Side-chain replacements in a nanobody against a Pseudomonas MakABE regulator

A tyrosine on a helix stood out in a site built mostly of strands and loops. It belonged to the target, the Pseudomonas alpha-pore-forming tripartite toxin MakABE regulator, whose sequence here may represent a single domain. The binder was a nanobody of 122 residues. All structures and binding effects below were computed, and none was measured.

Target sequence: MSSISALIVIDTDGALASGSAMDNAYLVDTKGYLGSWGEGTSTLNTVCQDGQVVIWSIAALNPNADVAITGFLGEMVSSGICRPSTNGPQGDQLWSGLVQSRQQFACFAYTVTLSVAGKSMSLNSSLKIA

Starting nanobody: QVQLVESGGGLVQAGGSLRLSCAASGLGGYILGSGWFRQAPGKEREFVAAIDVNGITDYADSVKGRFTISRDNSKNTQYLQMNSLKPEDTAVYYCAAKVFRRRGPPEILEYWGQGTQVTVSS

This is the structural model for those sequences.
């Protein structure tokens, strides 16, 4: 069973200067390693299949910048398709959730809540069940 | 000019081991993830293994438990340890990387090595 890794890359200087994580975030998923390399935008649809585990992680372009995922909201969560949580020593930097398609092959929106150098921010993305 | 150079391929008997290396040079950016793909004659290129900037790994089902990907950030080098090799592992192995680069607008770029041959004999 292979998992999907969705890496959120934050330009922390840009996010703090503008107040917008959305304009300074880039999502990369592991789907891009399987034959086509993925999107480098803040609105990338993550493609997955029922029964897969998605692992969300976050990294800052600035090595000393303090960034963290603080939670997940939106249709993906409220519908029960995927409810990410964190249980490990990585704490707020690694979150995982099991995809339960419930016979739905569609895109489900979600919001990732973040801490960027202590400041609350968020970004919107989606999970596509194929 | 980013270059990825594979090494460590060769001929090995079934059941043997090889360690592939992929050294990156000329980086004007930040490596977000890297990995290995392989292509056997007459077949499509297939995913083998990947490791991202946070150390999260992923493997093709056909190599799980036998192959291990790792990275040495101080040398901009990733490694693929291949154990319990089988004749069906015979292929050209390519390393690949995704790099975030800020030369003007931010961008994510894909780079590929030229490949290294791995041949596993019975």
């Amino acid at each position: 069973m292979s998992s999907i890794s969705a890496l959120i890359v934050i330009d922390t200087d840009g996010a703090l200067a503008s107040g917008s994580a959305m304009d300074n975030a880039y999502l990369v998923d592991t789907k891009g390693y399987l034959g086509s390399w993925g999107e480098g935008t803040s609105t990338l649809n993550t493609v997955c299949q029922d029964g897969q585990v998605v692992i969300w992680s976050i990294a800052a372009l600035n090595p000393n910048a303090d960034v963290a995922i603080t939670g997940f909201l939106g249709e993906m969560v409220s519908s029960g398709i995927c409810r990410p949580s964190t249980n490990g020593p990585q704490g707020d930097q690694l979150w995982s959730g099991l995809v339960q398609s419930r016979q739905q092959f569609a895109c489900f929106a979600y919001t990732v809540t973040l801490s960027v150098a202590g400041k609350s921010m968020s970004l919107n993305s989606s999970l596509k069940i194929a | 000019q980013v270059q990825l150079v594979e090494s460590g391929g060769g001929l090995v008997q079934a059941g043997g081991s090889l360690r592939l290396s992929c050294a990156a040079s000329g980086l004007g950016g930040y490596i977000l993830g890297s990995g290995w793909f392989r292509q056997a004659p007459g077949k499509e290129r297939e995913f083998v293994a990947a490791i991202d900037v946070n150390g999260i790994t992923d493997y093709a089902d056909s190599v799980k438990g036998r192959f291990t990907i790792s990275r040495d950030n101080s040398k901009n080098t990733q490694y693929l340890q291949m154990n319990s090799l089988k004749p069906e592992d015979t292929a050209v192995y390519y390393c690949a990387a995704k790099v975030f680069r800020r030369r003007g607008p931010p961008e994510i770029l894909e780079y590929w090595g030229q490949g290294t041959q791995v041949t596993v004999s019975s």

Numbering ran sequentially along each chain, without an antibody scheme. Each candidate was made from the best design so far, called the template, and compared with it. At the start, the binder's three variable loops, CDR1, CDR2 and CDR3, all touched the target, and its framework residue Phe37 lay against the helical tyrosine, target Tyr33.

Candidate 1. For Y30T in CDR1 with R102W in CDR3, predicted binding went down. Binder Tyr30 had rested on target Leu61, and binder Arg102 had formed a salt bridge with target Asp11. The candidate could not be placed reliably on the target. Threonine offers less surface than tyrosine and tryptophan has no positive charge, but either change could have been responsible. The template stayed.

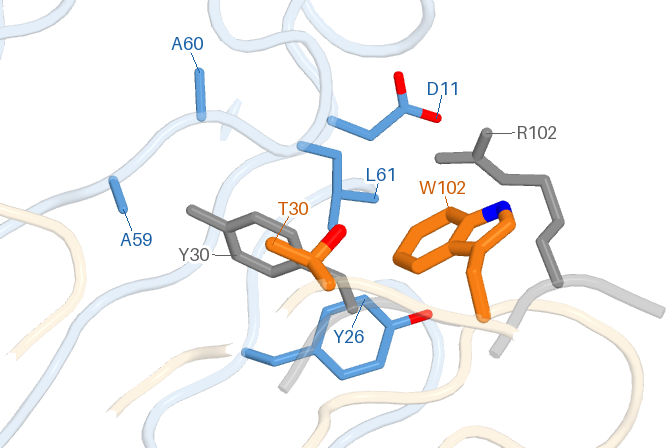
R102W and Y30T near target Asp11, Tyr26 and Leu61, with old side chains in gray, new ones in orange and target residues in blue. Here and below, any dashes link polar atoms that lie close in one sampled model; the text counts only contacts that most of the models share.

Candidate 2. With N54Y in CDR2, the modelled interaction was undermined. Binder Asn54 had only grazed target Leu7, Ser57, Ile58 and Ala59, and the tyrosine version had no dependable pose. A large ring may have been hard to accommodate beside this strand. The replacement was dropped.

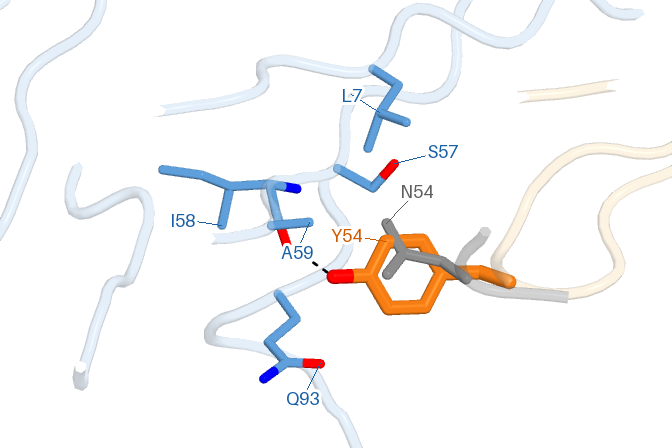
N54Y beside target Leu7, Ser57, Ile58 and Ala59.

Candidate 3. One would expect the G33I variant, altered in CDR1, to bind more tightly than the template. Binder Gly33 had made no lasting contact, whereas isoleucine packed against target Val28 and Thr30. The pose shifted, and binder Leu32 and Val53 lost their packing on target Leu7. Burying a branched hydrocarbon against valine and the methyl of threonine apparently outweighed those losses. This became the template.

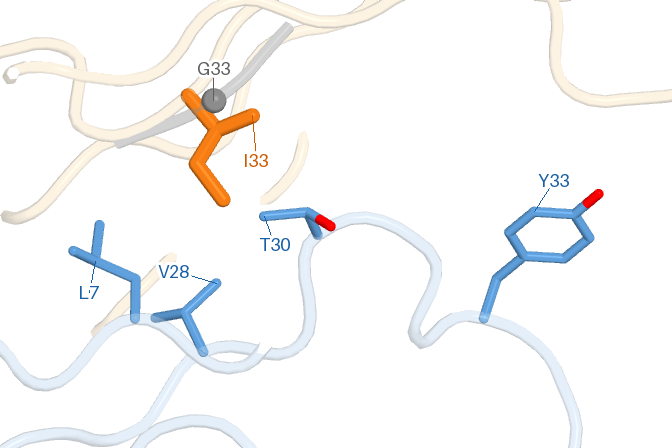
G33I with target Leu7, Val28, Thr30 and Tyr33.

Candidate 4. The L109Y replacement in CDR3 boosted predicted affinity. Neither leucine nor tyrosine touched the target consistently, so the contacts did not explain the gain. An effect on the shape of the loop was one possibility. Tyr109 was carried forward.

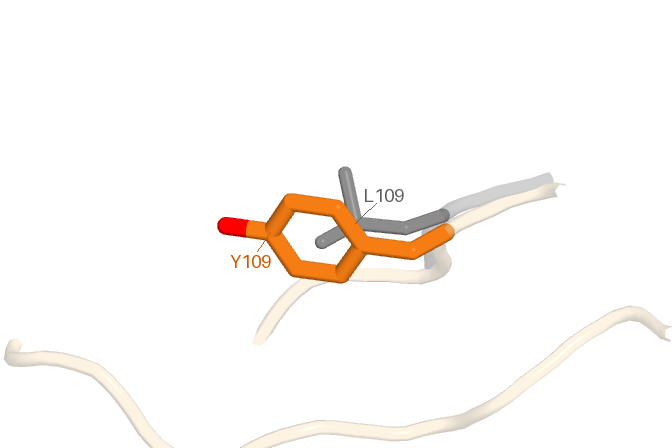
L109Y, with no target residue close enough to be drawn.

Candidate 5. When I108V was introduced in CDR3, the computed verdict was essentially no change. Valine covered the same target residues as isoleucine, Tyr26, Val28 and Gly40, and binder Lys98 gained packing on target Val28. Both side chains are nonpolar and branched at the beta carbon, and the extra carbon of isoleucine seemed dispensable. The template kept Ile108.

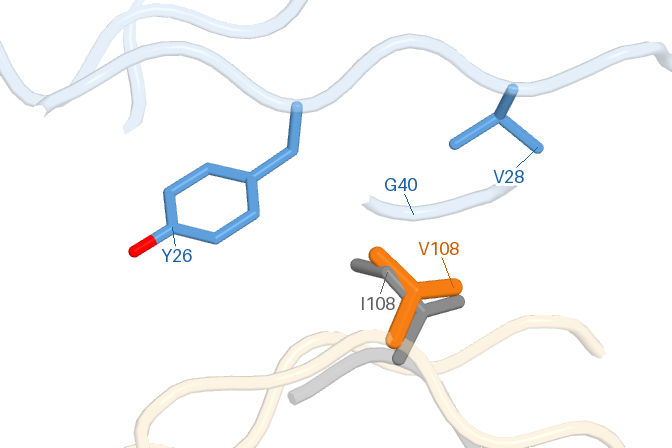
I108V against target Tyr26, Val28 and Gly40.

Candidate 6. For N54E, predicted binding moved sharply downward. In the current template, binder Asn54 was hydrogen-bonded to the backbone of target Ile58; with glutamate, the complex could not be modelled with confidence. Glutamate is longer, charged and lacks the amide's hydrogen-bond donor, any of which might have suited the strand poorly. Asn54 stayed.

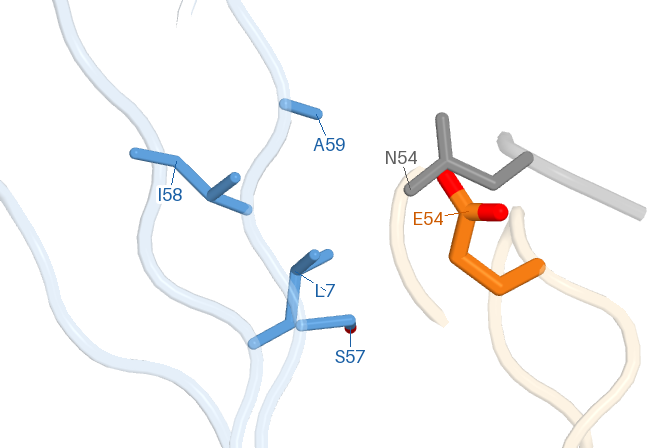
N54E near target Leu7, Ser57, Ile58 and Ala59.

Candidate 7. Owing to F100T in CDR3, the predicted interaction was weakened. Binder Phe100 had spanned target Tyr26 and Leu61, while threonine reached only Tyr26. The pose moved, and although binder Lys98 picked up target Val28, the salt bridge from binder Arg102 to target Asp11 disappeared. The ring probably both covered nonpolar surface and helped position the loop. The template was retained.

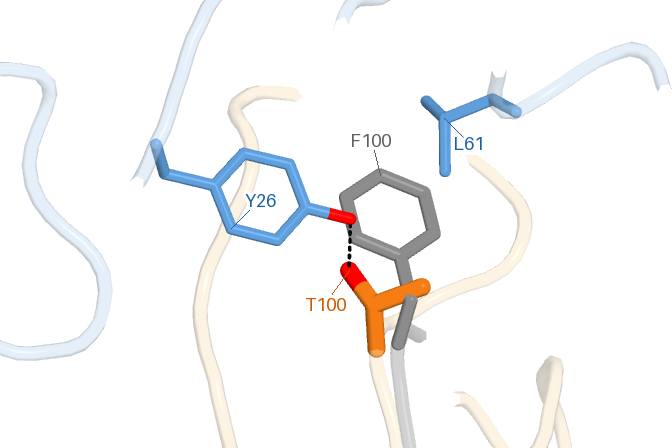
F100T with target Tyr26 and Leu61.

Candidate 8. N54Y, tried on the newer template, would be expected to bind more weakly. This time tyrosine kept the hydrogen bond to the backbone of target Ile58 and packed on Leu7, Ser57 and Ile58. Binder Leu32, Ile33 and Ala50 gained contacts too, while binder Phe47 lost target Lys31. The added contacts did not account for a decline, though both larger residues tried at position 54 had fared worse, suggesting a preference for the compact amide. Tyrosine was not kept.

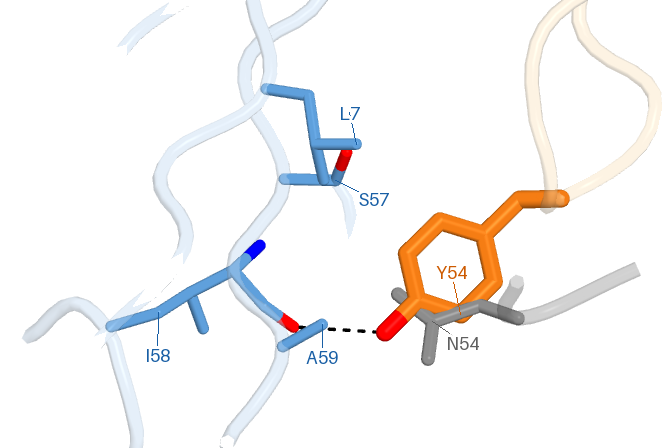
N54Y alongside target Leu7, Ser57, Ile58 and Ala59.

Candidate 9. The pairing of I33F in CDR1 and I56T in CDR2 severely compromised predicted affinity. Binder Ile33 had sat on target Val28 and Thr30, and binder Ile56 on target Leu94. No trustworthy pose emerged. Phenylalanine may have crowded the first patch, or threonine may have been too polar for the second; the two effects could not be separated. Both were discarded.

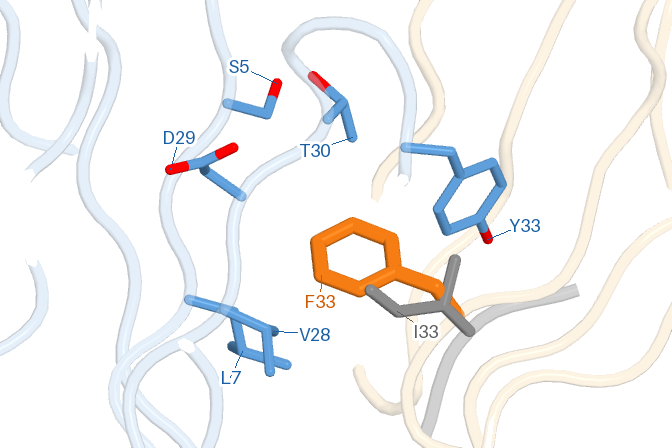
I33F among target Leu7, Val28, Asp29, Thr30 and Tyr33.

Candidate 10. With Y30I in CDR1 and P106G in CDR3 introduced, the computed verdict was improvement. Binder Tyr30 had packed on target Leu61 and binder Pro106 on target Tyr26, and their successors merely brushed those partners. Elsewhere, binder framework residue Asp61 came against target Met1 and hydrogen-bonded to its backbone, and binder Lys98 met target Val28. Smaller side chains and a more flexible loop may have let the nanobody settle differently, though neither replacement could be credited alone. Both entered the template.

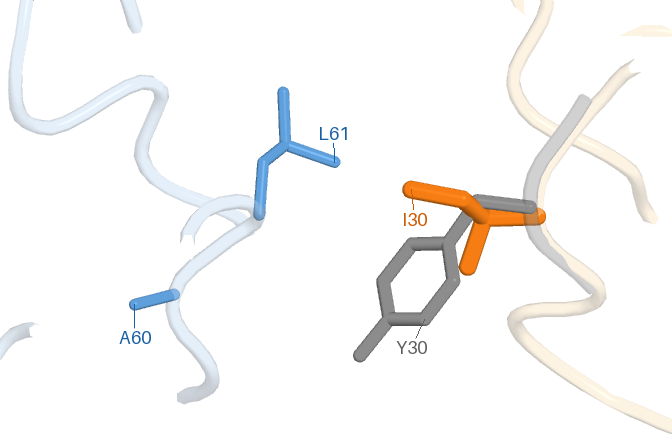
Y30I near target Ala60 and Leu61.

Candidate 11. For D52L with V53M, both in CDR2, predicted binding went up. Binder Asp52 had hydrogen-bonded to target Ser57, and leucine instead packed on target Ser5 and Leu7. Binder Val53 had scarcely reached target Leu7 and Ala59, whereas the longer methionine lay against both and against Val9. Binder Leu32, Ile33 and Phe47 also gained packing along target residues 28 to 30. Covering these largely nonpolar strands appeared to be worth more than the lost hydrogen bond. The pair was carried forward.

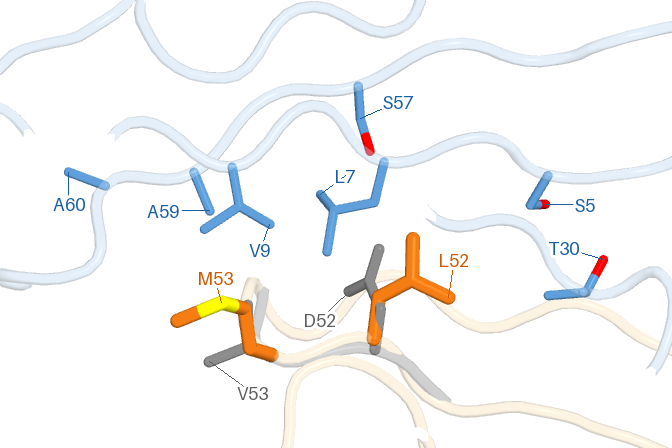
V53M and D52L with target Ser5, Leu7, Val9, Ser57 and Ala59.

Candidate 12. With I108V, repeated in this background, the modelled interaction was about the same. Valine kept isoleucine's contacts with target Tyr26 and Val28 and added Gly40. The two similar side chains again seemed interchangeable, and the template was left as it was.

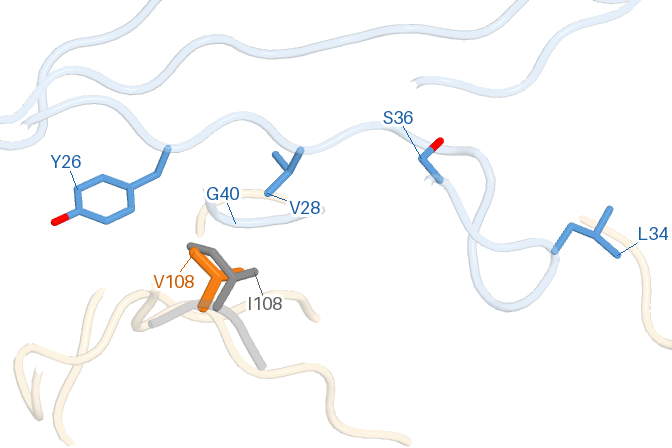
I108V near target Tyr26, Val28 and Gly40.

Candidate 13. The variant combining I56V in CDR2 with K98G, P105L and I108V in CDR3 would be expected to bind more tightly. Binder Val56 still packed on target Leu94. Glycine at 98 gave up lysine's contact with target Val28 and its hydrogen bond to the Asp29 backbone. Where binder Pro105 had made no regular contact, leucine packed on target Glu39 and formed a backbone-to-backbone hydrogen bond with it; unlike proline, leucine has a backbone NH to offer. The pose shifted, and binder Val108 left target Tyr26, kept Val28 and reached Gly32 and Glu39. Binder Phe47 gained target Lys31 and Tyr33 and binder Ala50 gained target Thr30, while binder Leu32 and Ile33 lost some packing. The benefit could not be assigned to one replacement, and all four joined the template.

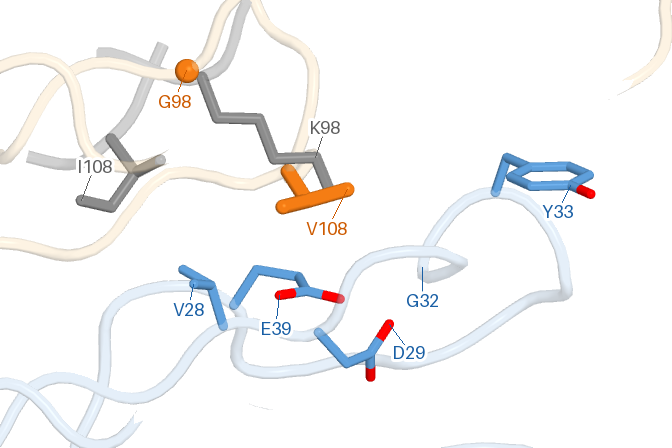
I108V and K98G near target Val28, Asp29, Gly32, Tyr33 and Glu39, with the old binder laid onto the new pose.

Candidate 14. The D58S replacement in CDR2 greatly reduced predicted affinity. Binder Asp58 had hydrogen-bonded to target Ser3, Thr30 and the backbone of Ser5, while packing on Ser5 and Thr30. With serine the nanobody took a different pose, and residue 58 lay against target Leu61. A carboxylate can accept several hydrogen bonds at once, and this one's reach and geometry probably helped fix the orientation. Asp58 stayed.

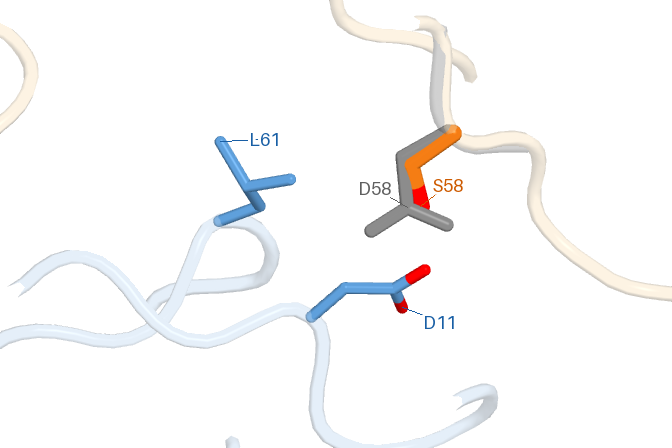
D58S with target Asp11 and Leu61, the old binder laid onto the new pose.

Candidate 15. When A50S and D58E in CDR2 were introduced with L105M and G106Y in CDR3, the computed verdict was severe impairment. Binder Ser50 lost alanine's packing on target Thr30, and binder Glu58 touched Thr30 without any of aspartate's hydrogen bonds. Binder Met105 lost the hold on target Glu39 and only skimmed Gly35, while binder Tyr106 reached target Leu34, where glycine had no steady partner. Binder Ile30 and Leu32 gained packing, but both framework phenylalanines, Phe37 and Phe47, left target Tyr33. With so many contacts gone, no single cause could be identified. Nothing was kept.

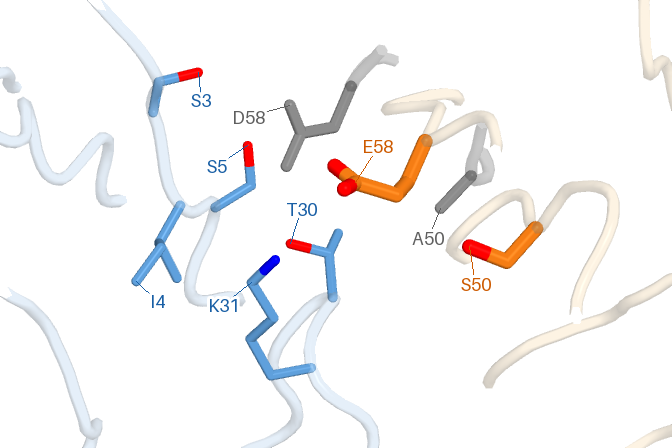
D58E and A50S near target Ser3, Ser5, Thr30 and Lys31.

Candidate 16. For G104A in CDR3, predicted binding fell steeply. Binder Gly104 had lightly touched target Glu39, Gly40 and Thr41, and alanine instead grazed Leu34 and Ser36. Binder Ile30, Leu32 and Val108 gained packing, but binder Phe37 and Phe47 lost target Tyr33, and binder Asn54 lost its bond to the target Ile58 backbone. Such distant effects from one methyl group suggested that the loop needed glycine's small size or backbone freedom. Gly104 remained.

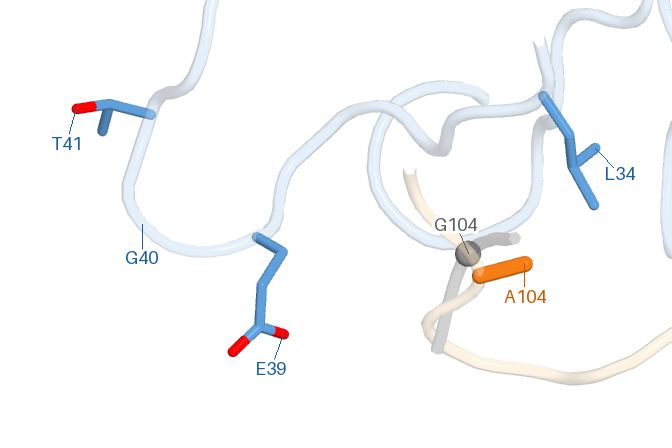
G104A with target Leu34, Glu39, Gly40 and Thr41.

Candidate 17. With D58E in CDR2 and F100Y, R102S and G106A in CDR3, the modelled interaction was heavily undermined. Binder Glu58 hydrogen-bonded to target Ser3 and Ser5 but no longer to Thr30. Binder Tyr100 kept phenylalanine's packing and added a hydrogen bond to target Tyr26. Serine at 102 lost arginine's salt bridge to target Asp11 and its hydrogen bond and packing with Tyr26, while binder Ala106 just reached target Trp37. The pose shifted, again separating the framework phenylalanines from target Tyr33 and binder Asn54 from the target Ile58 backbone. These losses probably outweighed the new bonds, though no replacement was isolated. The template stood.

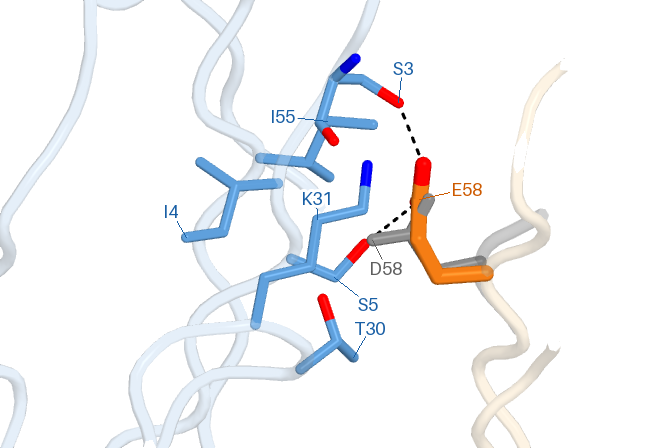
D58E beside target Ser3, Ser5, Thr30 and Lys31.

The best design overall was candidate 13, carrying Y30I, G33I, D52L, V53M, I56V, K98G, P105L, P106G, I108V and L109Y. It was predicted to bind far better than the starting nanobody, and its interface was modelled with confidence. In this complex binder Tyr109, initially without a partner, packed on target Thr30 and hydrogen-bonded to its backbone.

Final nanobody: QVQLVESGGGLVQAGGSLRLSCAASGLGGIILISGWFRQAPGKEREFVAAILMNGVTDYADSVKGRFTISRDNSKNTQYLQMNSLKPEDTAVYYCAAGVFRRRGLGEVYEYWGQGTQVTVSS

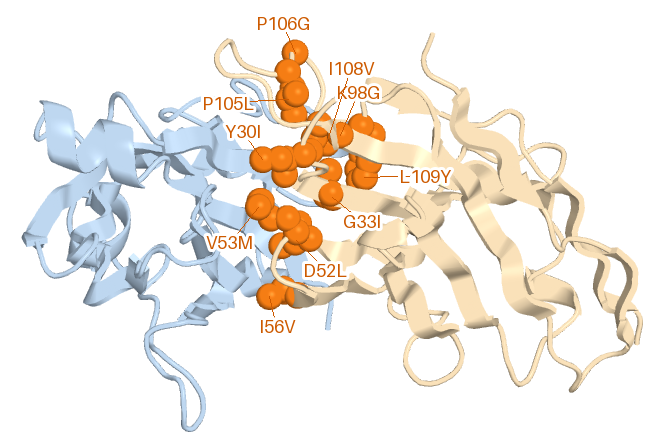
The whole final complex, with the target in pale blue, the binder in pale orange and side chains that differ from the start as orange spheres.

The predictions favored nonpolar cover for the target's strands and for its Thr30. Binder Ile33, Ala50, Leu52 and Tyr109 gathered around Thr30, and the flexible Met53 reached target Leu7, Val9 and Ala59. Aromatic rings suited binder position 100, spanning target Tyr26 and Leu61, and positions 37 and 47, against target Tyr33. Isoleucine or valine served at 108, and designs with either at 56 kept contact with target Leu94.

The favored polar contacts were specific: aspartate at binder position 58 for target Ser3, Ser5 and Thr30, and asparagine at 54 for target Ser57 and the Ile58 backbone. Arginine at 102 for target Asp11 and leucine at 105 for target Glu39 also belonged to the preferred interface, although neither was varied alone. The predictions argued against tyrosine or glutamate at 54, serine at 58, threonine at 100 and even a methyl group at 104. They also disfavored the candidates that drew the framework rings off target Tyr33, whatever contacts those gained elsewhere.